Interviewer: The target is bacterial RNA polymerase subunit sigma-70: MEITKKEITLQIKNAKEGSQTAFNILLDFYWSDVYRFQLKRIKNEYEAEDITIETFSKAFDKIKIFNDDYEFGTWLITISKNIQIDKSRKKNASIHSQSSDASDEQVKRIPDDAPTPEDKLITKQNLAELLHFIKQLKPHYQDVINLRYFQEMSYLEISKELKEPLNNVKIRLLRARKLLAEIITQNHRD

The starting minibinder is: MSEEERERLYRRLMAIFFELLLAVLDVKMDFKEAGLGDDGEVKEAIRRAEEALKRLDRAIRKVR

The predicted pose of the binder on its target:
């Protein structure tokens, strides 16, 4: 669906006032612009996706200070550039420092869970169909969906498990659900 | 309606159904985090939402 410039301006106003729905509309509209920009610079899909997620996470936190005289897309690109620069500096510093920190070690957990009682009420067939589509997502989207809906973790628990900011978890889940819907419809856009 | 159009409609409805399913699960977990997971009115509201999803699933399957 095409969104007009006036509609974008309204959604920015509503998002500044705290509307999550308005922010989600902005996220959906600008996602490809930020992602494609970063992908051209980095040439790594996982890193570009992570920077894009973090860009929208920071934009959500800072939207009240966005100056309406500027283009929102340009503001997002600026945020994304700063994030990429910061990640590059931390990566270089880590390379120069001797780091054998075992605190980041994760134990791979085997699938452990029977469906919840709520899953049984909806039907095992629907759950099996959902898992089929979920497995077609990239691994880091599969992981957050599994932690949230199958292991029933709160956003805060997921944030601690993945060692990522709370807003990053929320944005990744939002993106994962949108991509899941596209897979289910077998979107023919290629 | 062609068979291809019918299949496209079915897949679109199925995608919406799963979005609703995940939204109900989000609501349930949010109530639990708020300390309202055992509240009788909350439990009944969730139960009714889940039952409505079951009925919707059956209705969507009639498209095929």
């Amino acid at each position: 669906m095409e969104i007009t410039k006036k509609e974008i301006t309204l959604q920015i106003k509503n998002a500044k006032e705290g509307s999550q729905t308005a922010f989600n509309i902005l996220l959906d509209f600008y996602w490809s612009d930020v992602y494609r920009f970063q992908l051209k610079r980095i040439k790594n899909e996982y890193e570009a996706e992570d920077i894009t997620i973090e860009t929208f996470s920071k934009a959500f936190d800072k939207i009240k200070i966005f100056n309406d005289d500027y283009e929102f897309g340009t503001w997002l690109i600026t945020i994304s550039k700063n994030i990429q620069i910061d990640k590059s500096r931390k990566k270089n510093a880590s390379i120069h420092s001797q780091s054998s920190d075992a605190s980041d070690e994760q134990v791979k957990r085997i699938p452990d869970d029977a469906p919840t009682p709520e899953d049984k009420l909806i039907t095992k067939q629907n759950l099996a169909e959902l898992l089929h589509f979920i497995k077609q997502l990239k691994p880091h989207y599969q992981d957050v969906i599994n932690l949230r809906y199958f292991q029933e973790m709160s956003y805060l628990e997921i944030s601690k498990e993945l060692k990522e900011p709370l807003n990053n978890v929320k944005i990744r889940l939002l993106r994962a659900r949108k991509l899941l819907a596209e897979i289910i419809t077998q979107n023919h856009r290629d | 309606m062609s068979e291809e159009e019918r299949e496209r409609l079915y897949r679109r409805l199925m995608a919406i159904f799963f979005e609703l399913l995940l939204a109900v699960l989000d609501v349930k977990m949010d109530f639990k985090e708020a300390g309202l997971g055992d509240d009788g009115e909350v439990k009944e509201a969730i139960r009714r939402a889940e039952e409505a999803l079951k009925r919707l699933d059956r209705a969507i399957r009639k498209v095929r």

Designer: All structures and effects on binding here are a model's predictions, presumably reasonable but not measured.

Interviewer: What does L22→A/K28→R do in the binder's first helix?

Designer: It is predicted to be tolerated, with about the same result, so the parent sequence stays. A22 still touches target Y149 but loses leucine's contact with target R177, while R28 forms a new salt bridge to target E152. The binder also shifts, so gains and losses may cancel.

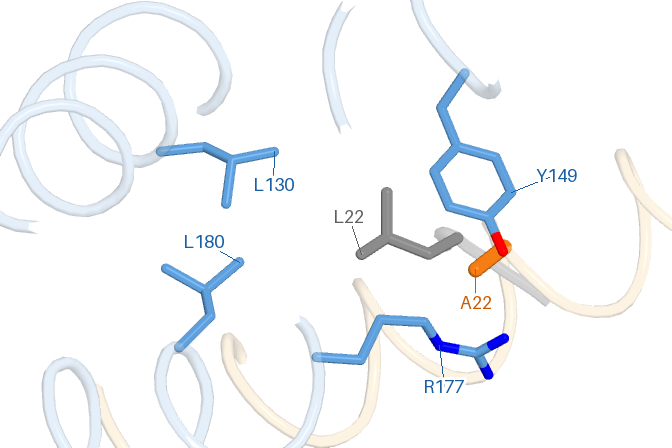
L22→A near target Y149 and R177, with the old side chain gray, the new one orange and target residues blue. Dashes in these pictures mark polar contacts in a single prediction; the text goes by what most predictions agree on, which may be fewer bonds.

Interviewer: And M29→R/E33→Y, farther along that helix?

Designer: Predicted affinity is much lower. R29 pairs with target E152 but gives up methionine's packing against target Y149. Y33 still touches target S154, without glutamate's hydrogen bond. The new salt bridge apparently cannot make up for these losses.

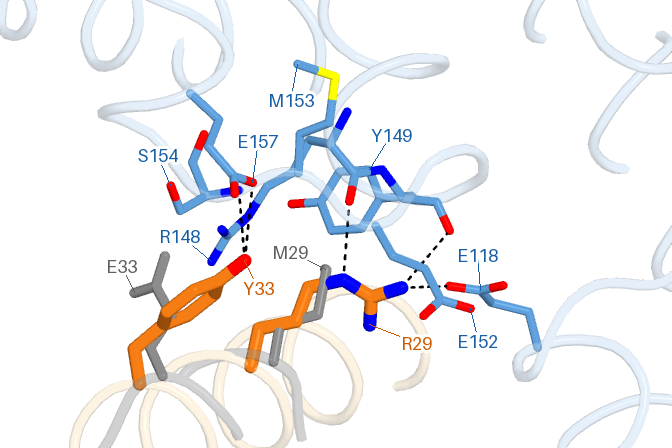
M29→R/E33→Y beside target R148, Y149, E152 and S154.

Interviewer: How about M14→F/L21→E?

Designer: This design is far inferior by the score. F14 keeps methionine's contacts with target F133 and I184 and adds others. E21, however, leaves target I122 for L121, putting a charge against a hydrophobic side chain. That may be costly, though the bulkier F14 could also be responsible.

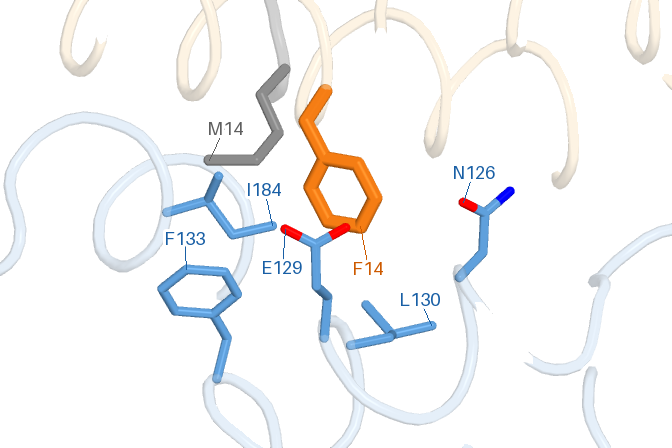
M14→F among target N126, E129, F133 and I184.

Interviewer: What if two leucines shrink, with L21→A/L25→A?

Designer: The predicted effect is negative. A21 still touches target I122, and A25 target Y149. Alanine buries less hydrophobic surface than leucine, so the same partners are probably covered less well.

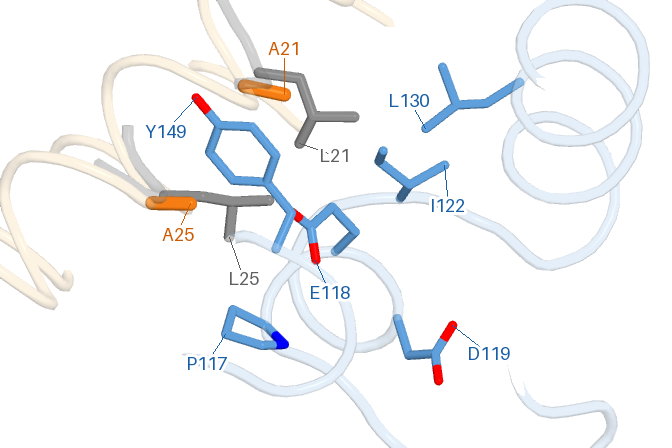
L21→A/L25→A facing target I122 and Y149.

Interviewer: What happens with D26→S/E33→L?

Designer: It is predicted to be very damaging, and the binder has no reliable placement. In the parent sequence, D26 forms salt bridges with target R148 and R177 and hydrogen-bonds to target Y149. Serine lacks the charge for that network, and leucine cannot replace E33's hydrogen bond to target S154. I suspect D26 matters more, but the design does not separate them.

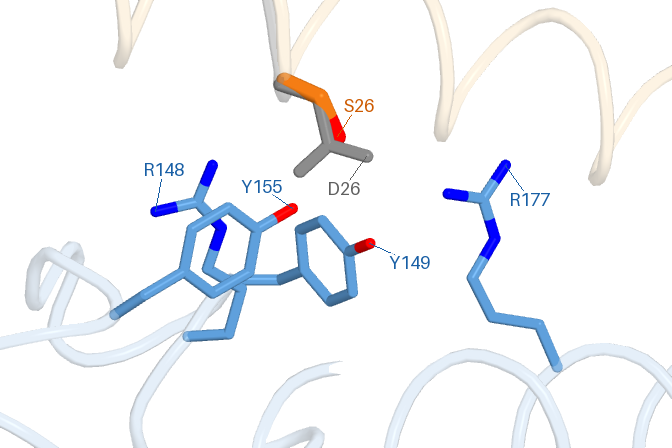
D26→S laid onto the parent pose, near target R148, Y149 and R177.

Interviewer: What about R11→L/L22→V?

Designer: Predicted affinity falls sharply, and the model cannot settle on a binding pose. Leucine cannot make R11's hydrogen bond to the backbone of target I184. Valine is shorter than L22, which rests on target Y149 and R177, but alanine was tolerated there, so size alone is a poor explanation. Valine's branching, which suits helices poorly, may contribute.

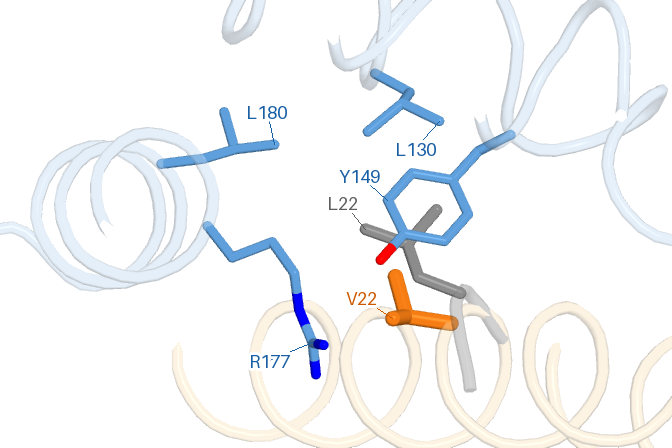
L22→V beside target L130, Y149, R177 and L180.

Interviewer: And E19→P/E50→Q, one in each helix?

Designer: The predicted effect is strongly negative. E19 holds target R177 through a salt bridge and a backbone hydrogen bond. P19 makes neither, only grazing target A181, and proline tends to distort a helix. That seems the likelier cause, since Q50 actually gains contact with target L121.

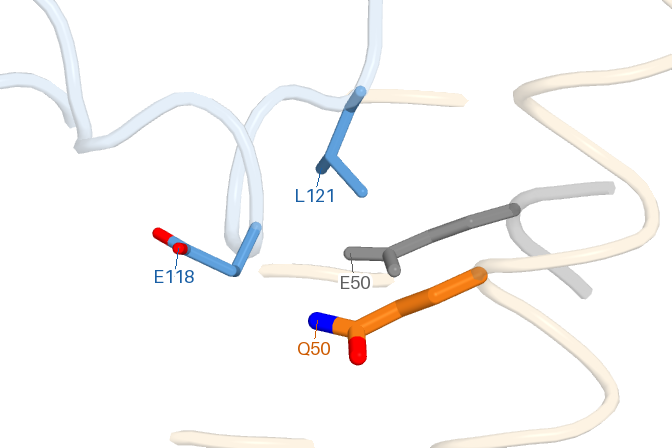
E50→Q near target E118 and L121.

Interviewer: How does R12→Q/D57→G fare?

Designer: It is far inferior by the score. R12 only brushes target T185, so Q12 gives up little direct contact. G57 loses aspartate's hydrogen bond to target N126, and glycine's flexibility may also loosen the second helix.

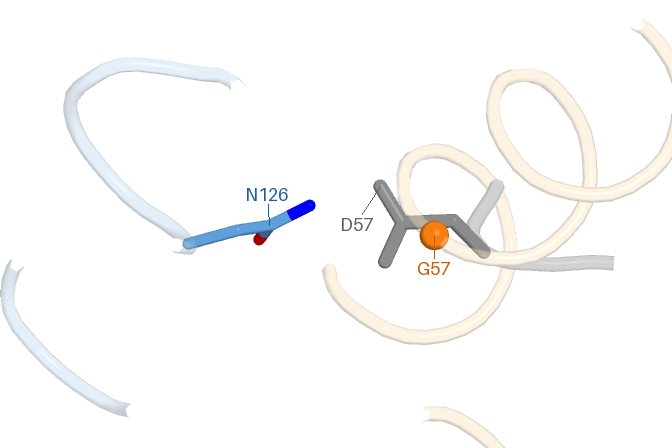
D57→G opposite target N126.

Interviewer: And K28→R/D57→E?

Designer: Predicted affinity is about unchanged, and the starting design remains the parent sequence. E57 keeps the hydrogen bond to target N126 and adds packing there, suggesting that either acid can serve. R28 finds no lasting partner this time, so its earlier salt bridge looks undependable.

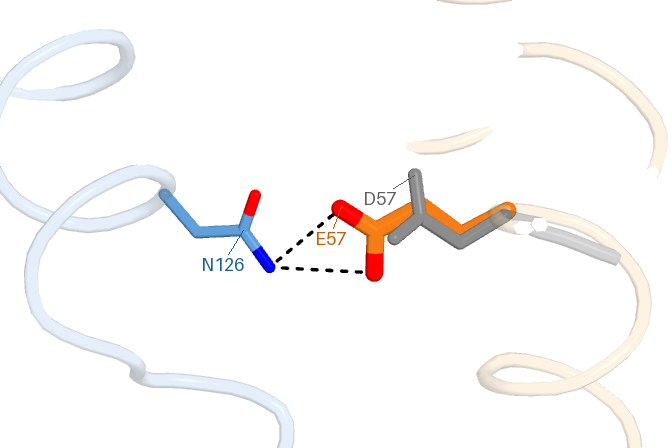
D57→E beside target N126, with the old binder laid onto the new pose.

Interviewer: What comes of L22→F/K54→R?

Designer: Predicted affinity is higher, and this becomes the parent sequence. F22 keeps the contacts with target Y149 and R177 and reaches target L180, plausibly filling that largely hydrophobic patch better. R54 trades lysine's packing on target I122 for faint contact with target K120 and L121. Binder Y10 and R64 also gain a hydrogen bond and a salt bridge, respectively, to target E129, so the ring may not deserve all the credit.

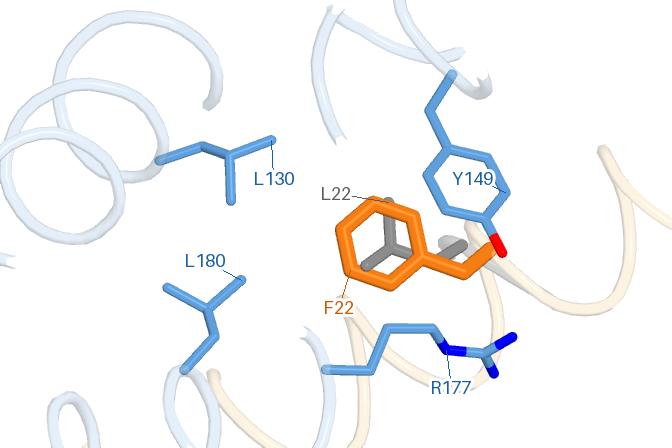
L22→F among target L130, Y149, R177 and L180.

Interviewer: What about M14→Q/F22→L, which restores the leucine?

Designer: That is predicted to be damaging. Q14 hydrogen-bonds to target E129 and touches target F133 and I184, but binder Y10 and R64 lose their bonds to E129. L22 no longer reaches target L180. This fits a benefit from phenylalanine, although Q14 clouds the comparison.

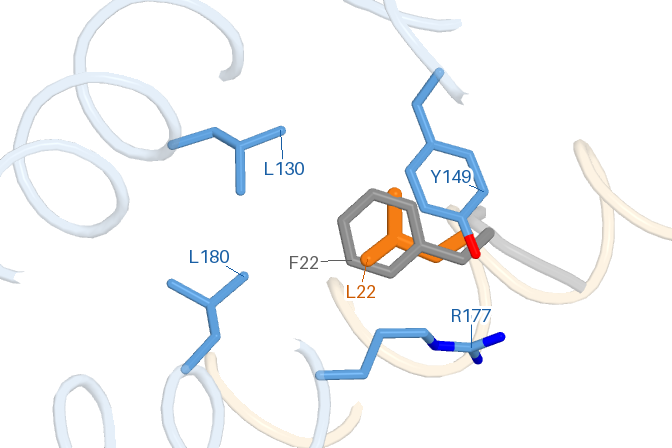
F22→L beside target Y149, R177 and L180.

Interviewer: And A23→T/K32→R?

Designer: This design is superior by the score, and both substitutions carry forward. Alanine scarcely reaches target R177, whereas threonine can hydrogen-bond to it and does. R32 forms a salt bridge with target E152, where lysine had no stable partner. Binder E19 also regains the backbone hydrogen bond to R177 that the parent sequence had lost.

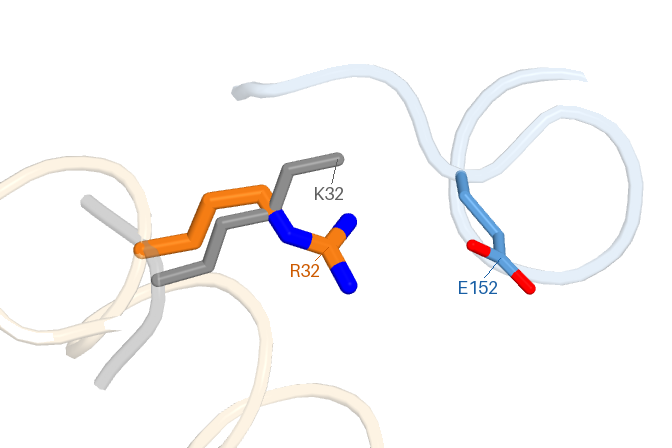
K32→R next to target E152.

Interviewer: What does shortening two acids, E19→D/E33→D, do?

Designer: The predicted effect is positive, giving a new parent sequence. D19 keeps both the salt bridge and the backbone hydrogen bond to target R177, while D33, like E33, only skims target S154. Binder R32 actually loses its salt bridge and sits near the like-charged target R148. The contacts do not explain this gain.

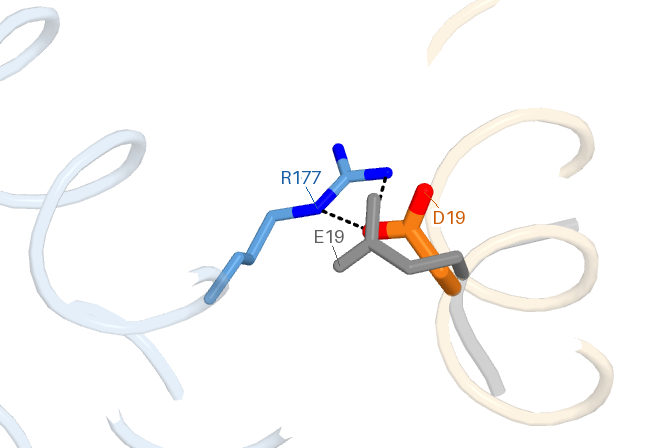
E19→D beside target R177.

Interviewer: How about F22→S/E50→Y?

Designer: Predicted affinity is far lower, with no trustworthy pose. In the parent sequence, F22 lies against target L130, Y149, R177 and L180, a surface that small, polar serine is unlikely to cover. Y50 also puts a bulky ring where glutamate meets target L121, so either substitution could contribute.

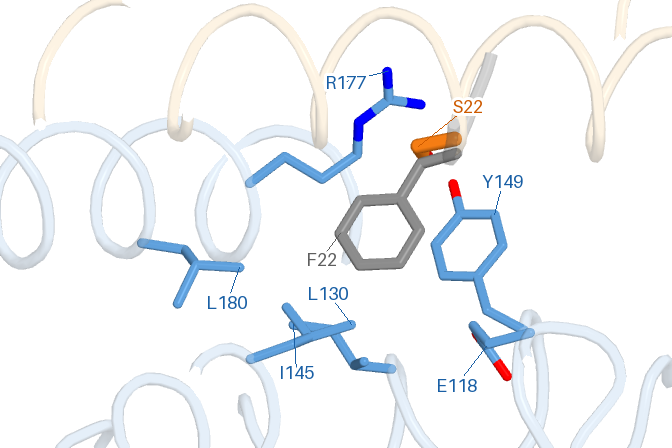
F22→S laid onto the parent pose, near target L130, Y149, R177 and L180.

Interviewer: And F22→Y/R54→M?

Designer: It is inferior by the score. Y22 keeps phenylalanine's partners, though its hydroxyl may be unwelcome in hydrophobic surroundings. M54 still touches target L121 but loses the hydrogen bond that R54 now makes to the backbone of target K120. Either could explain the drop.

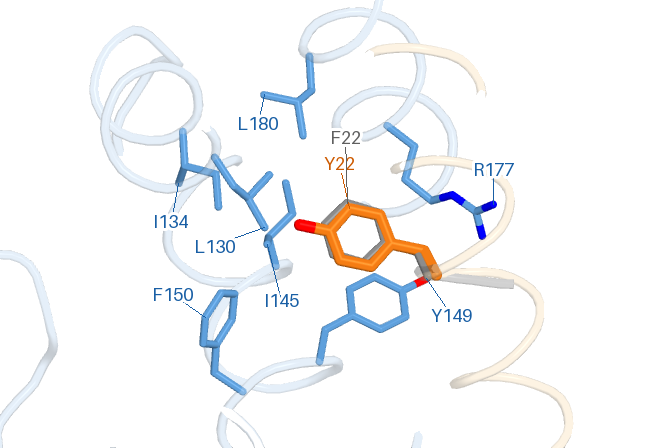
F22→Y among target L130, Y149, R177 and L180, with the old binder laid onto the new pose.

Interviewer: Which design is best overall?

Designer: The one carrying E19→D/L22→F/A23→T/K32→R/E33→D/K54→R. Its predicted affinity is much higher than the starting design's, and its interface is modelled with confidence.

Its sequence is: MSEEERERLYRRLMAIFFDLLFTVLDVKMDFRDAGLGDDGEVKEAIRRAEEALRRLDRAIRKVR

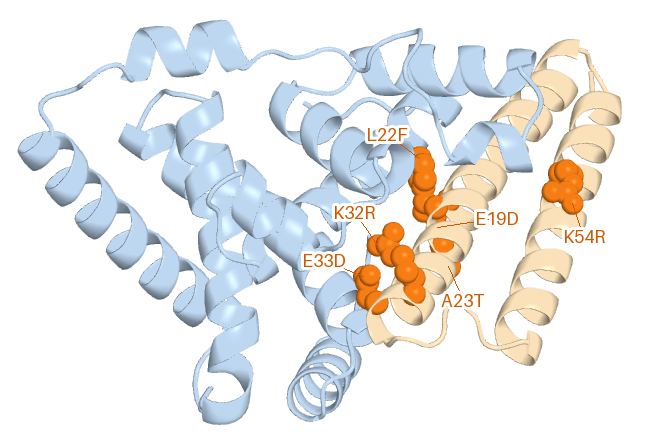
The final complex, with the target pale blue, the binder pale orange and the substituted side chains as orange spheres.

Interviewer: So what does this target want from a binder?

Designer: The predictions favor a hydrophobic face on the first helix. Binder F22 sits against target L130, Y149, R177 and L180, with F18 on target L130 and I184. Binder L21, L25 and M29 cover target L121, I122 and Y149.

Beside that face, they favor acids toward the target's arginines. Binder D26 bridges R148 and R177, D30 pairs with R148, and D19 and the neutral T23 both bond to R177. On the second helix, they favor an acid at 57 for target N126 and arginine at 54 for the backbone of target K120.

The substitutions all come in pairs, so individual roles are inferred. With that caution, the predictions argue against proline or glycine in the helices, a charge at 21 or 29, shrinking 21 and 25 together, a hydroxyl at 22, and removing R11 or the acid at 26.